# Minibinder substitutions against a SWIM-type domain-containing protein

The target is a SWIM-type domain-containing protein from Eubacteriales.

Target sequence: MGLLDVASGASMWRGYEYYTEHKVLARDKVSDTEYMGIVSGSEGRQYTAFIDIEHPRKSHCNCPFAAGRRVVCKHQIALYFTEFPKEAKKYKKEVDEYEEEQQYRAEHIDELVEAFINEQTKAQLREILMDVLYDSSDWTFDDFVRKYIE

Starting binder sequence: GDGGDGGDGDSEYTRLFNYYIVQAILQAAQEEAGSGDPDALEKIKKAIAEQVIANFGGDSEAMKKFLAKLEKAESLQEIFQELMKFMRDIRNQ

Modelled complex:
Amino acid sequence: MGLLDVASGASMWRGYEYYTEHKVLARDKVSDTEYMGIVSGSEGRQYTAFIDIEHPRKSHCNCPFAAGRRVVCKHQIALYFTEFPKEAKKYKKEVDEYEEEQQYRAEHIDELVEAFINEQTKAQLREILMDVLYDSSDWTFDDFVRKYIE
Amino acid sequence: GDGGDGGDGDSEYTRLFNYYIVQAILQAAQEEAGSGDPDALEKIKKAIAEQVIANFGGDSEAMKKFLAKLEKAESLQEIFQELMKFMRDIRNQ
Repeated sequence: MGLLDVASGASMWRGYEYYTEHKVLARDKVSDTEYMGIVSGSEGRQYTAFIDIEHPRKSHCNCPFAAGRRVVCKHQIALYFTEFPKEAKKYKKEVDEYEEEQQYRAEHIDELVEAFINEQTKAQLREILMDVLYDSSDWTFDDFVRKYIE
Repeated sequence: GDGGDGGDGDSEYTRLFNYYIVQAILQAAQEEAGSGDPDALEKIKKAIAEQVIANFGGDSEAMKKFLAKLEKAESLQEIFQELMKFMRDIRNQ
């Protein structure tokens, strides 16, 4: 139940970008599990982030997104990756692997659809076809009627 | 209810309290200096000195060392580093 487990995907990615852009301007280790730093924000503002890697709920930042809230912002994530660059590398690898899988599926979607169709029974295909026709536009339904009924 | 400890400088409560003080000091100093002010760094230093003295008193050896270093700081990053050293110094005496 680490800091990265409670962050949104958007905060994770933006935090990684901040890390690679070197936006953590200064940092200090406060204890065995606690770290503090200054992170560059937009328009010349700088925010103070605090993270506790064993108790993520104690983490906070004074940026507009996180101030007064129990949320993990991109500044906290950037501080974390700056302290633990091996974790940043692991995160990037996971992102790349996910994107590669999505690319593979997109490039092979016609094959995946055909394989799915070939695996269905006649009754299952009838149900799927009716679902598709019910969800379609009127002109798609009318084209079906013209082609196969009339 | 019963959250206090004995005021031990090394306790989790004292450490978290010092961290929140650091964050509040830096935020207040930046707000006081204003955006785009050519004197912003010197205004930040003045605000930080005032806040640190208000929170911790002004006559300890750690404080004298901090204020001397603060005067020489040339960036917010240097100010942050000296402030964190000060927090460790008052904790360790």

Every structure and every verdict on binding here is a computed prediction, not a measurement.

## Q30→N, E31→D, M84→G

This variant ranks lower than the starting design, which remains the baseline. In the baseline, binder Q30 hydrogen-bonds to the backbone of target Q46, binder M84 packs against target D28 and M36, and binder E31 has no steady partner. The variant has no reliable pose, so its contacts are unknown. The shorter asparagine may fall short of the backbone, while glycine removes a packing side chain and tends to destabilize a helix.

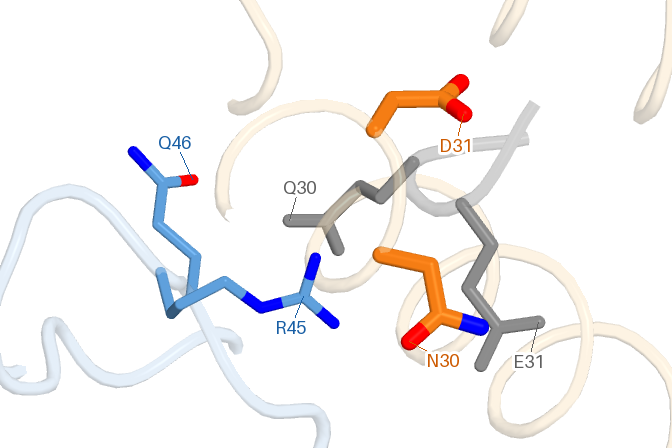
Q30→N and E31→D overlaid on the baseline pose near target R45 and Q46, with old side chains gray, new ones orange and target residues blue. Here and below, any dashes link polar atoms that lie close in one sampled model; the text goes by what most predictions agree on, which may be fewer bonds.

## Q77→Y, F80→Y

The calculation strongly disfavors this pair. Both positions are on binder helix 4, where Q77 rests on target L25 and A26, and F80 covers target A26 to D28 and M36 to I38. No dependable pose emerges with the tyrosines. A ring at 77 may be too bulky, and a hydroxyl at 80 could be costly to bury on this partly nonpolar patch.

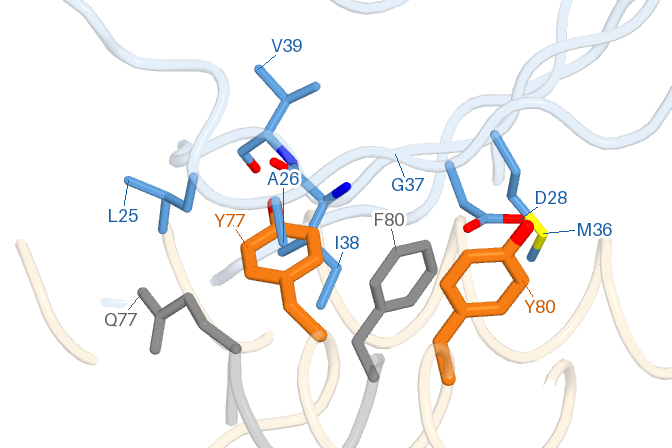
F80→Y and Q77→Y overlaid on the baseline pose beside target L25, A26, D28, M36 and I38.

## L16→M, Q23→M, L26→R

These substitutions in helix 1 rank far lower than the baseline. There, binder L16 lies against target F50, binder Q23 hydrogen-bonds to target H60 and the T48 backbone, and binder L26 only grazes target T48. The variant cannot be placed with confidence. Long side chains at 23 and 26 might crowd the target's strand, and arginine adds a charge that needs water or a partner.

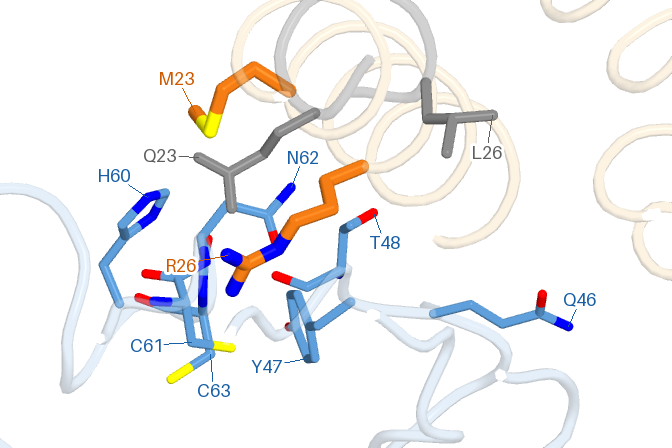
Q23→M and L26→R overlaid on the baseline pose near target Q46, T48, H60 and N62.

## L16→I, L76→R, F80→L

The variant ranks far lower, and its pose is uncertain. It alters binder L16 against target F50, binder L76 against target Q46, and binder F80 on the target's strands. Isoleucine branches close to the backbone and may fit less well at 16, while arginine puts a long, charged group at a packing position. The result cannot be assigned to any one substitution.

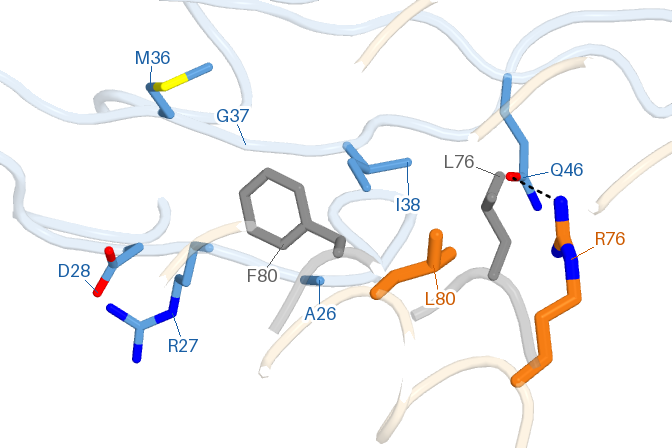
F80→L and L76→R with target A26, D28, M36, I38 and Q46.

## Y19→W, Y20→T, Q23→R

This combination is disfavored by the calculation. In the baseline, binder Y19 packs on target M36 and F50, binder Y20 on target H60, and binder Q23 on target T48 and N62. The variant yields no trustworthy pose. Tryptophan and arginine add bulk about a helical turn apart, which could hold helix 1 away from the target, and threonine is a poor helix former.

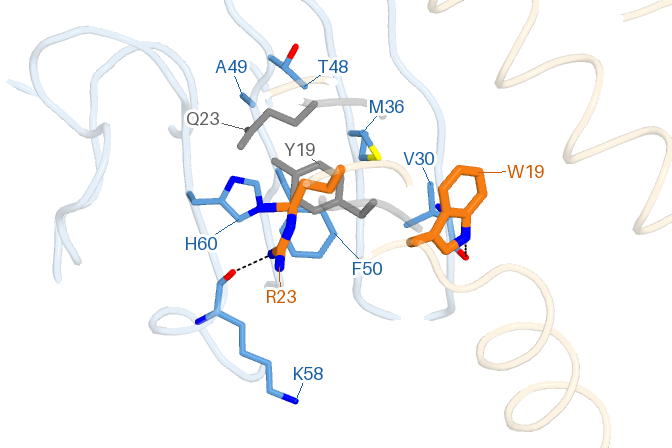
Q23→R and Y19→W with target M36, T48, F50, K58 and H60.

## Y20→L, Q23→A, F80→L

With these smaller side chains, the variant ranks higher and becomes the baseline. The pose shifts. Binder L20 has no steady contact where tyrosine met target H60. Binder A23 still touches target T48 but gives up the glutamine's hydrogen bonds, and binder L80 settles on target L25 and I38.

Elsewhere, binder Q27 stops packing on target N62, while binder Y19 gains packing on target T48 and A49 and a hydrogen bond to the T48 backbone. Removing bulk plausibly lets the helices seat better. F80→L also appears in the disfavored variant with L16→I and L76→R, so its effect cannot be judged apart from the accompanying substitutions.

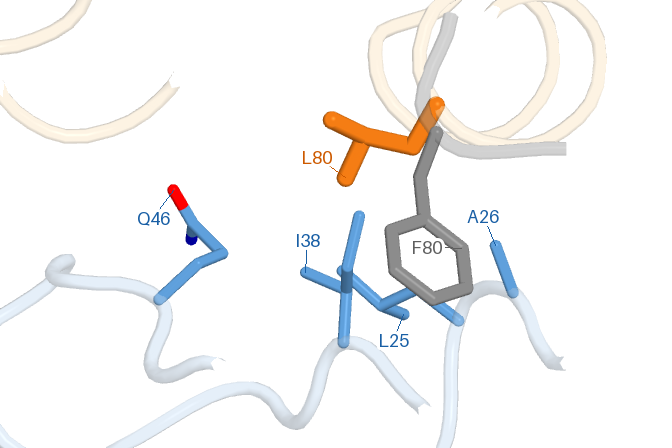
F80→L near target L25, A26, I38 and Q46, with the old binder overlaid on the new pose.

## L26→V, K72→A

The calculation favors this pair, and both substitutions join the baseline. In the shifted pose, binder L26 packs on target I38 and Q46. Valine keeps the I38 contact, and binder V22 now reaches that residue too, suggesting that a compact nonpolar group suits the spot. Binder position 72, on helix 3, has no steady target contact before or after, though an indirect contribution remains possible.

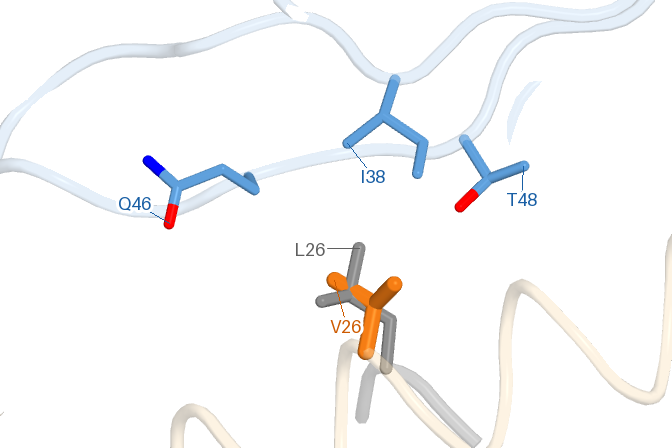
L26→V beside target I38, Q46 and T48.

## Q30→M, L76→Y

This variant falls far lower in the ranking, with no reliable pose. In the baseline, binder Q30 lies along target R45 and hydrogen-bonds to the backbone of target Q46, a residue that binder L76 also touches. Methionine lacks the amide that makes this bond, and tyrosine may overfill the space at 76. Either could disturb this end of the interface.

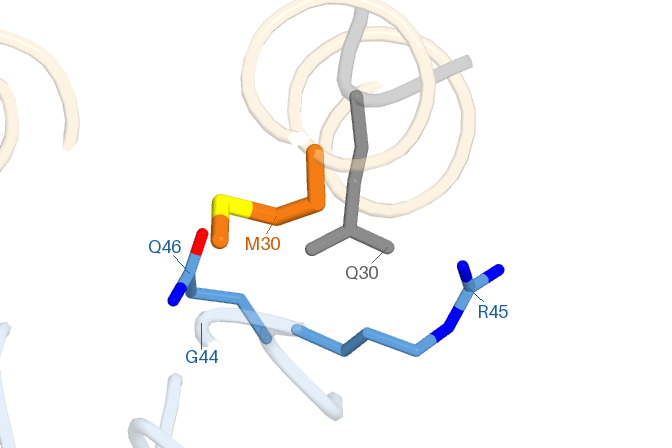
Q30→M overlaid on the baseline pose beside target G44, R45 and Q46.

## E12→D, R88→L

Together these substitutions are strongly disfavored. The baseline has salt bridges from binder E12 to target K58 and from binder R88 to target D28. Aspartate keeps the negative charge but shortens its reach, and leucine cannot pair with an acid. The variant's placement is uncertain, so weakened charge pairing is a likely explanation only.

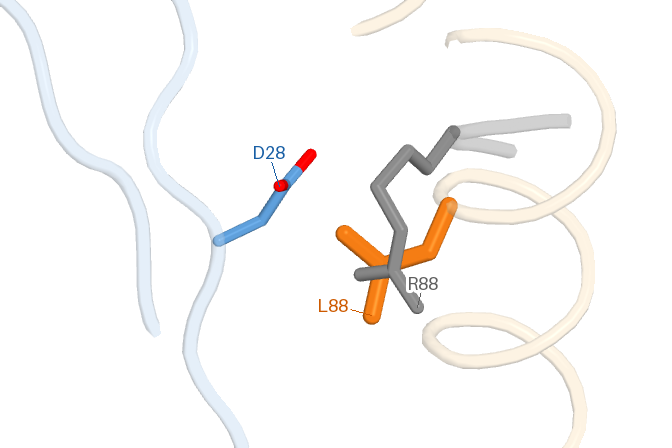
R88→L next to target D28.

## Q77→Y, Q81→I

The variant ranks far lower than the baseline and has no dependable pose. In the baseline, binder Q77 and Q81 both hydrogen-bond to the backbone of target L25, and they pack on target L25 and A26 respectively. Exposed strand backbone suits the flexible amide of glutamine. Isoleucine cannot make such a side-chain bond, and tyrosine would present its polar group quite differently.

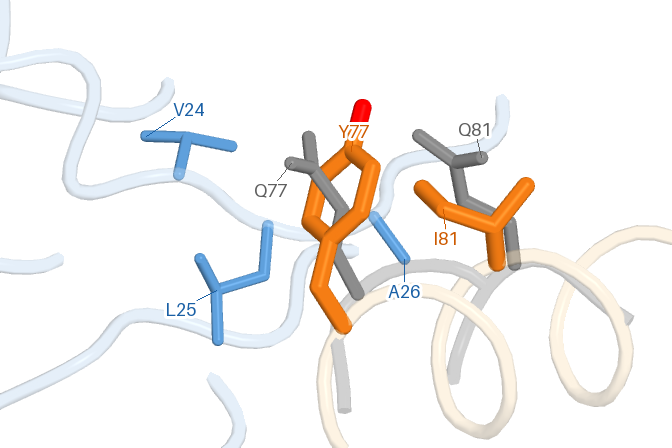
Q77→Y and Q81→I overlaid on the baseline pose along target V24, L25 and A26.

## L76→I, L80→V, R88→I

A much lower rank follows from this set of helix 4 substitutions. In the baseline, binder L76 meets target Q46, binder L80 meets target L25 and I38, and binder R88 pairs with target D28. The new contacts cannot be modelled confidently. All the incoming residues are beta-branched and less suited to a helix. Valine may also underfill the patch, and isoleucine cannot form the salt bridge.

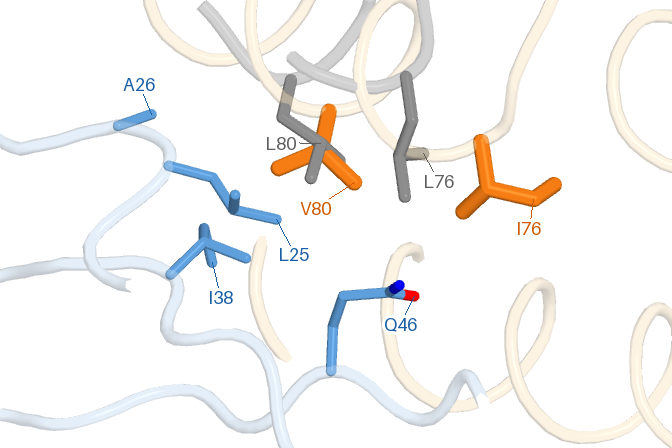
L80→V and L76→I with target L25, A26, I38 and Q46.

## M84→R, R88→S

The calculation ranks this pair far lower and finds no convincing pose. In the baseline, binder M84 spreads over target A26, R27, D28, M36 and I38. Arginine would bring charge onto that partly nonpolar surface, while serine at 88 cannot supply the salt bridge to target D28. Moving the positive charge a turn along the helix does not appear to compensate.

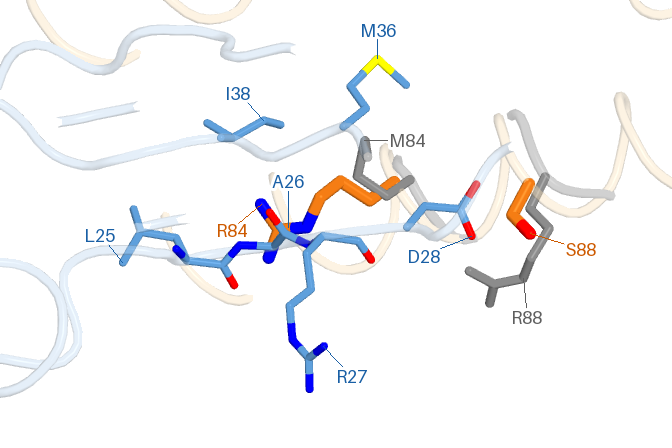
M84→R and R88→S overlaid on the baseline pose near target A26, R27, D28, M36 and I38.

## Y19→F, M84→L

This variant ranks higher and is carried forward as the baseline. Binder F19 loses the tyrosine's hydrogen bonds to the target T48 and N62 backbone, along with its M36 contact. It stays on target T48, A49, F50 and H60 and adds packing on C61 and N62. Binder L84 touches the same target residues as methionine, perhaps benefiting from a less flexible side chain.

Binder R15, L16 and V22 gain contacts with target F50, H60 and T48 respectively. Binder V22 leaves target I38, and binder Q81 loses its bond to the target L25 backbone. Better overall packing may explain the gain, but neither substitution is isolated.

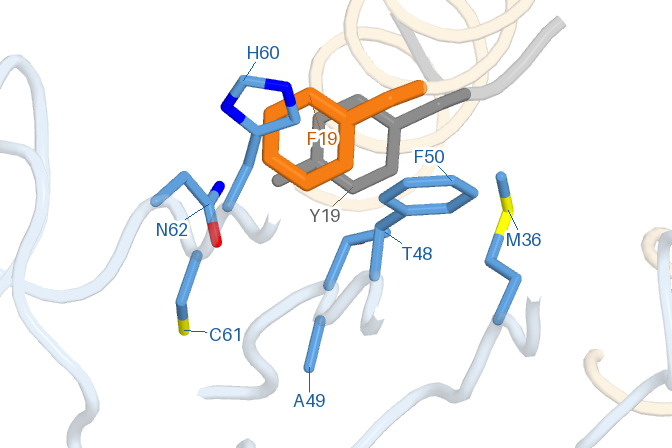
Y19→F among target M36, T48, A49, F50, H60, C61 and N62.

## D5→N, E12→R

These substitutions are disfavored, and the baseline stays. Binder position 5 sits in a loop with no steady target contact in either form. Binder E12 lies against target K58, so arginine puts like charges close together. The packing of binder R15 on target F50, binder L16 on target H60 and binder V22 on target T48 also disappears, consistent with repulsion loosening helix 1.

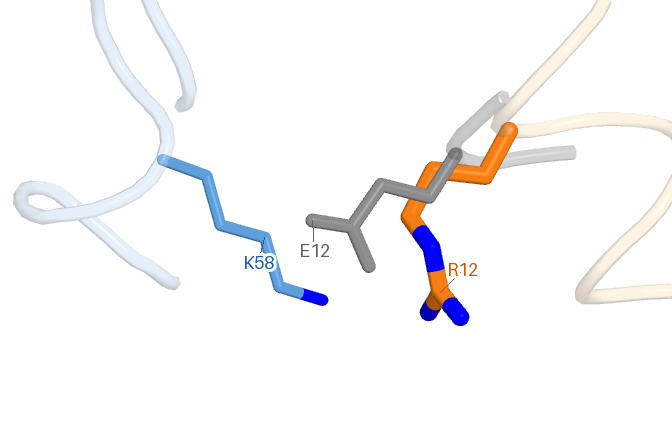
E12→R beside target K58.

## F19→Y, G34→P, F86→L

The variant ranks about level with the baseline, which is kept. Binder Y19 recovers its packing on target M36 and its hydrogen bonds to the target T48 and N62 backbone. Binder positions 34 and 86 have no steady target contact before or after.

Binder V22 regains target I38, but binder R15 leaves target F50, binder A23 leaves target N62, and binder Q81 loses a bond to the target R27 backbone. These exchanges may roughly cancel. Either ring seems acceptable at 19, though the accompanying substitutions could mask a difference.

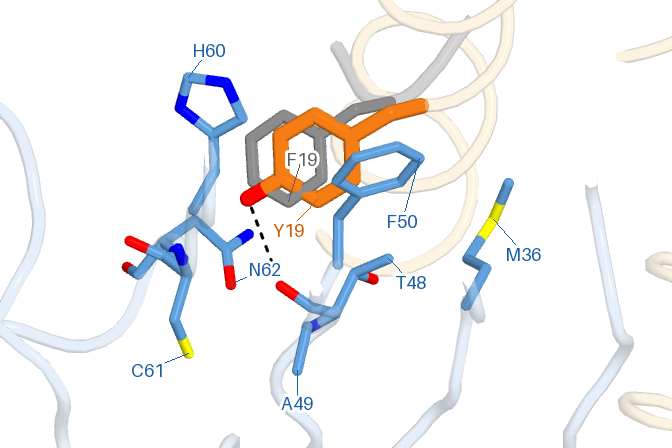
F19→Y among target M36, T48, A49, F50, H60, C61 and N62.

## The resulting design

The best design carries Y19→F, Y20→L, Q23→A, L26→V, K72→A, F80→L and M84→L. It ranks far higher than the starting design, and its interface is predicted with confidence.

Final binder sequence: GDGGDGGDGDSEYTRLFNFLIVAAIVQAAQEEAGSGDPDALEKIKKAIAEQVIANFGGDSEAMKKFLAKLEAAESLQEILQELLKFMRDIRNQ

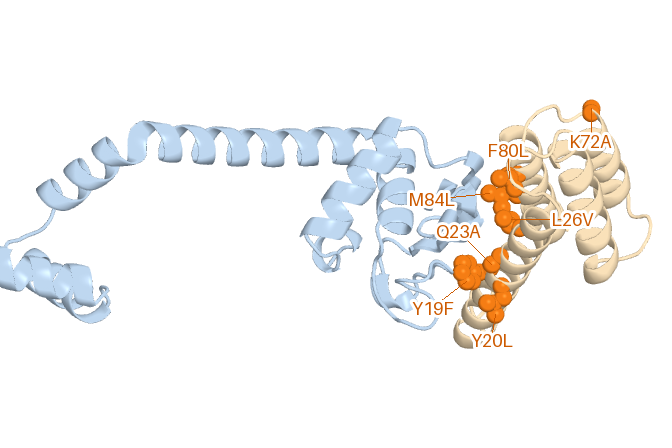
The whole final complex, with the target pale blue, the binder pale orange and side chains that differ from the start as orange spheres.

## What this target wants from a binder

The predictions favor two helices lying across the target's strands with mostly compact nonpolar side chains, although the evidence for each position comes from combined substitutions. On binder helix 1, they favor F or Y at 19, between the target's T48 to F50 strand and H60 to N62 loop. Around that ring sit L16 and the small V22, A23 and V26. On binder helix 4, they favor leucines at 76, 80 and 84, covering target Q46, L25, I38 and M36.

Polar binder residues border this core. Q30, Q77 and Q81 hydrogen-bond to the target backbone at Q46, L25 and R27 respectively. Binder E12 faces target K58, binder R15 pairs with target E34, and binder R88 and R91 pair with target D28.

The calculation disfavors variants that put long side chains at binder position 23, tryptophan at 19, tyrosine at 76, 77 or 80, arginine at 12, 26, 76 or 84, or glycine at 84. It also disfavors every variant that replaces binder Q30 or R88, which argues for keeping that backbone hydrogen bond and that salt bridge.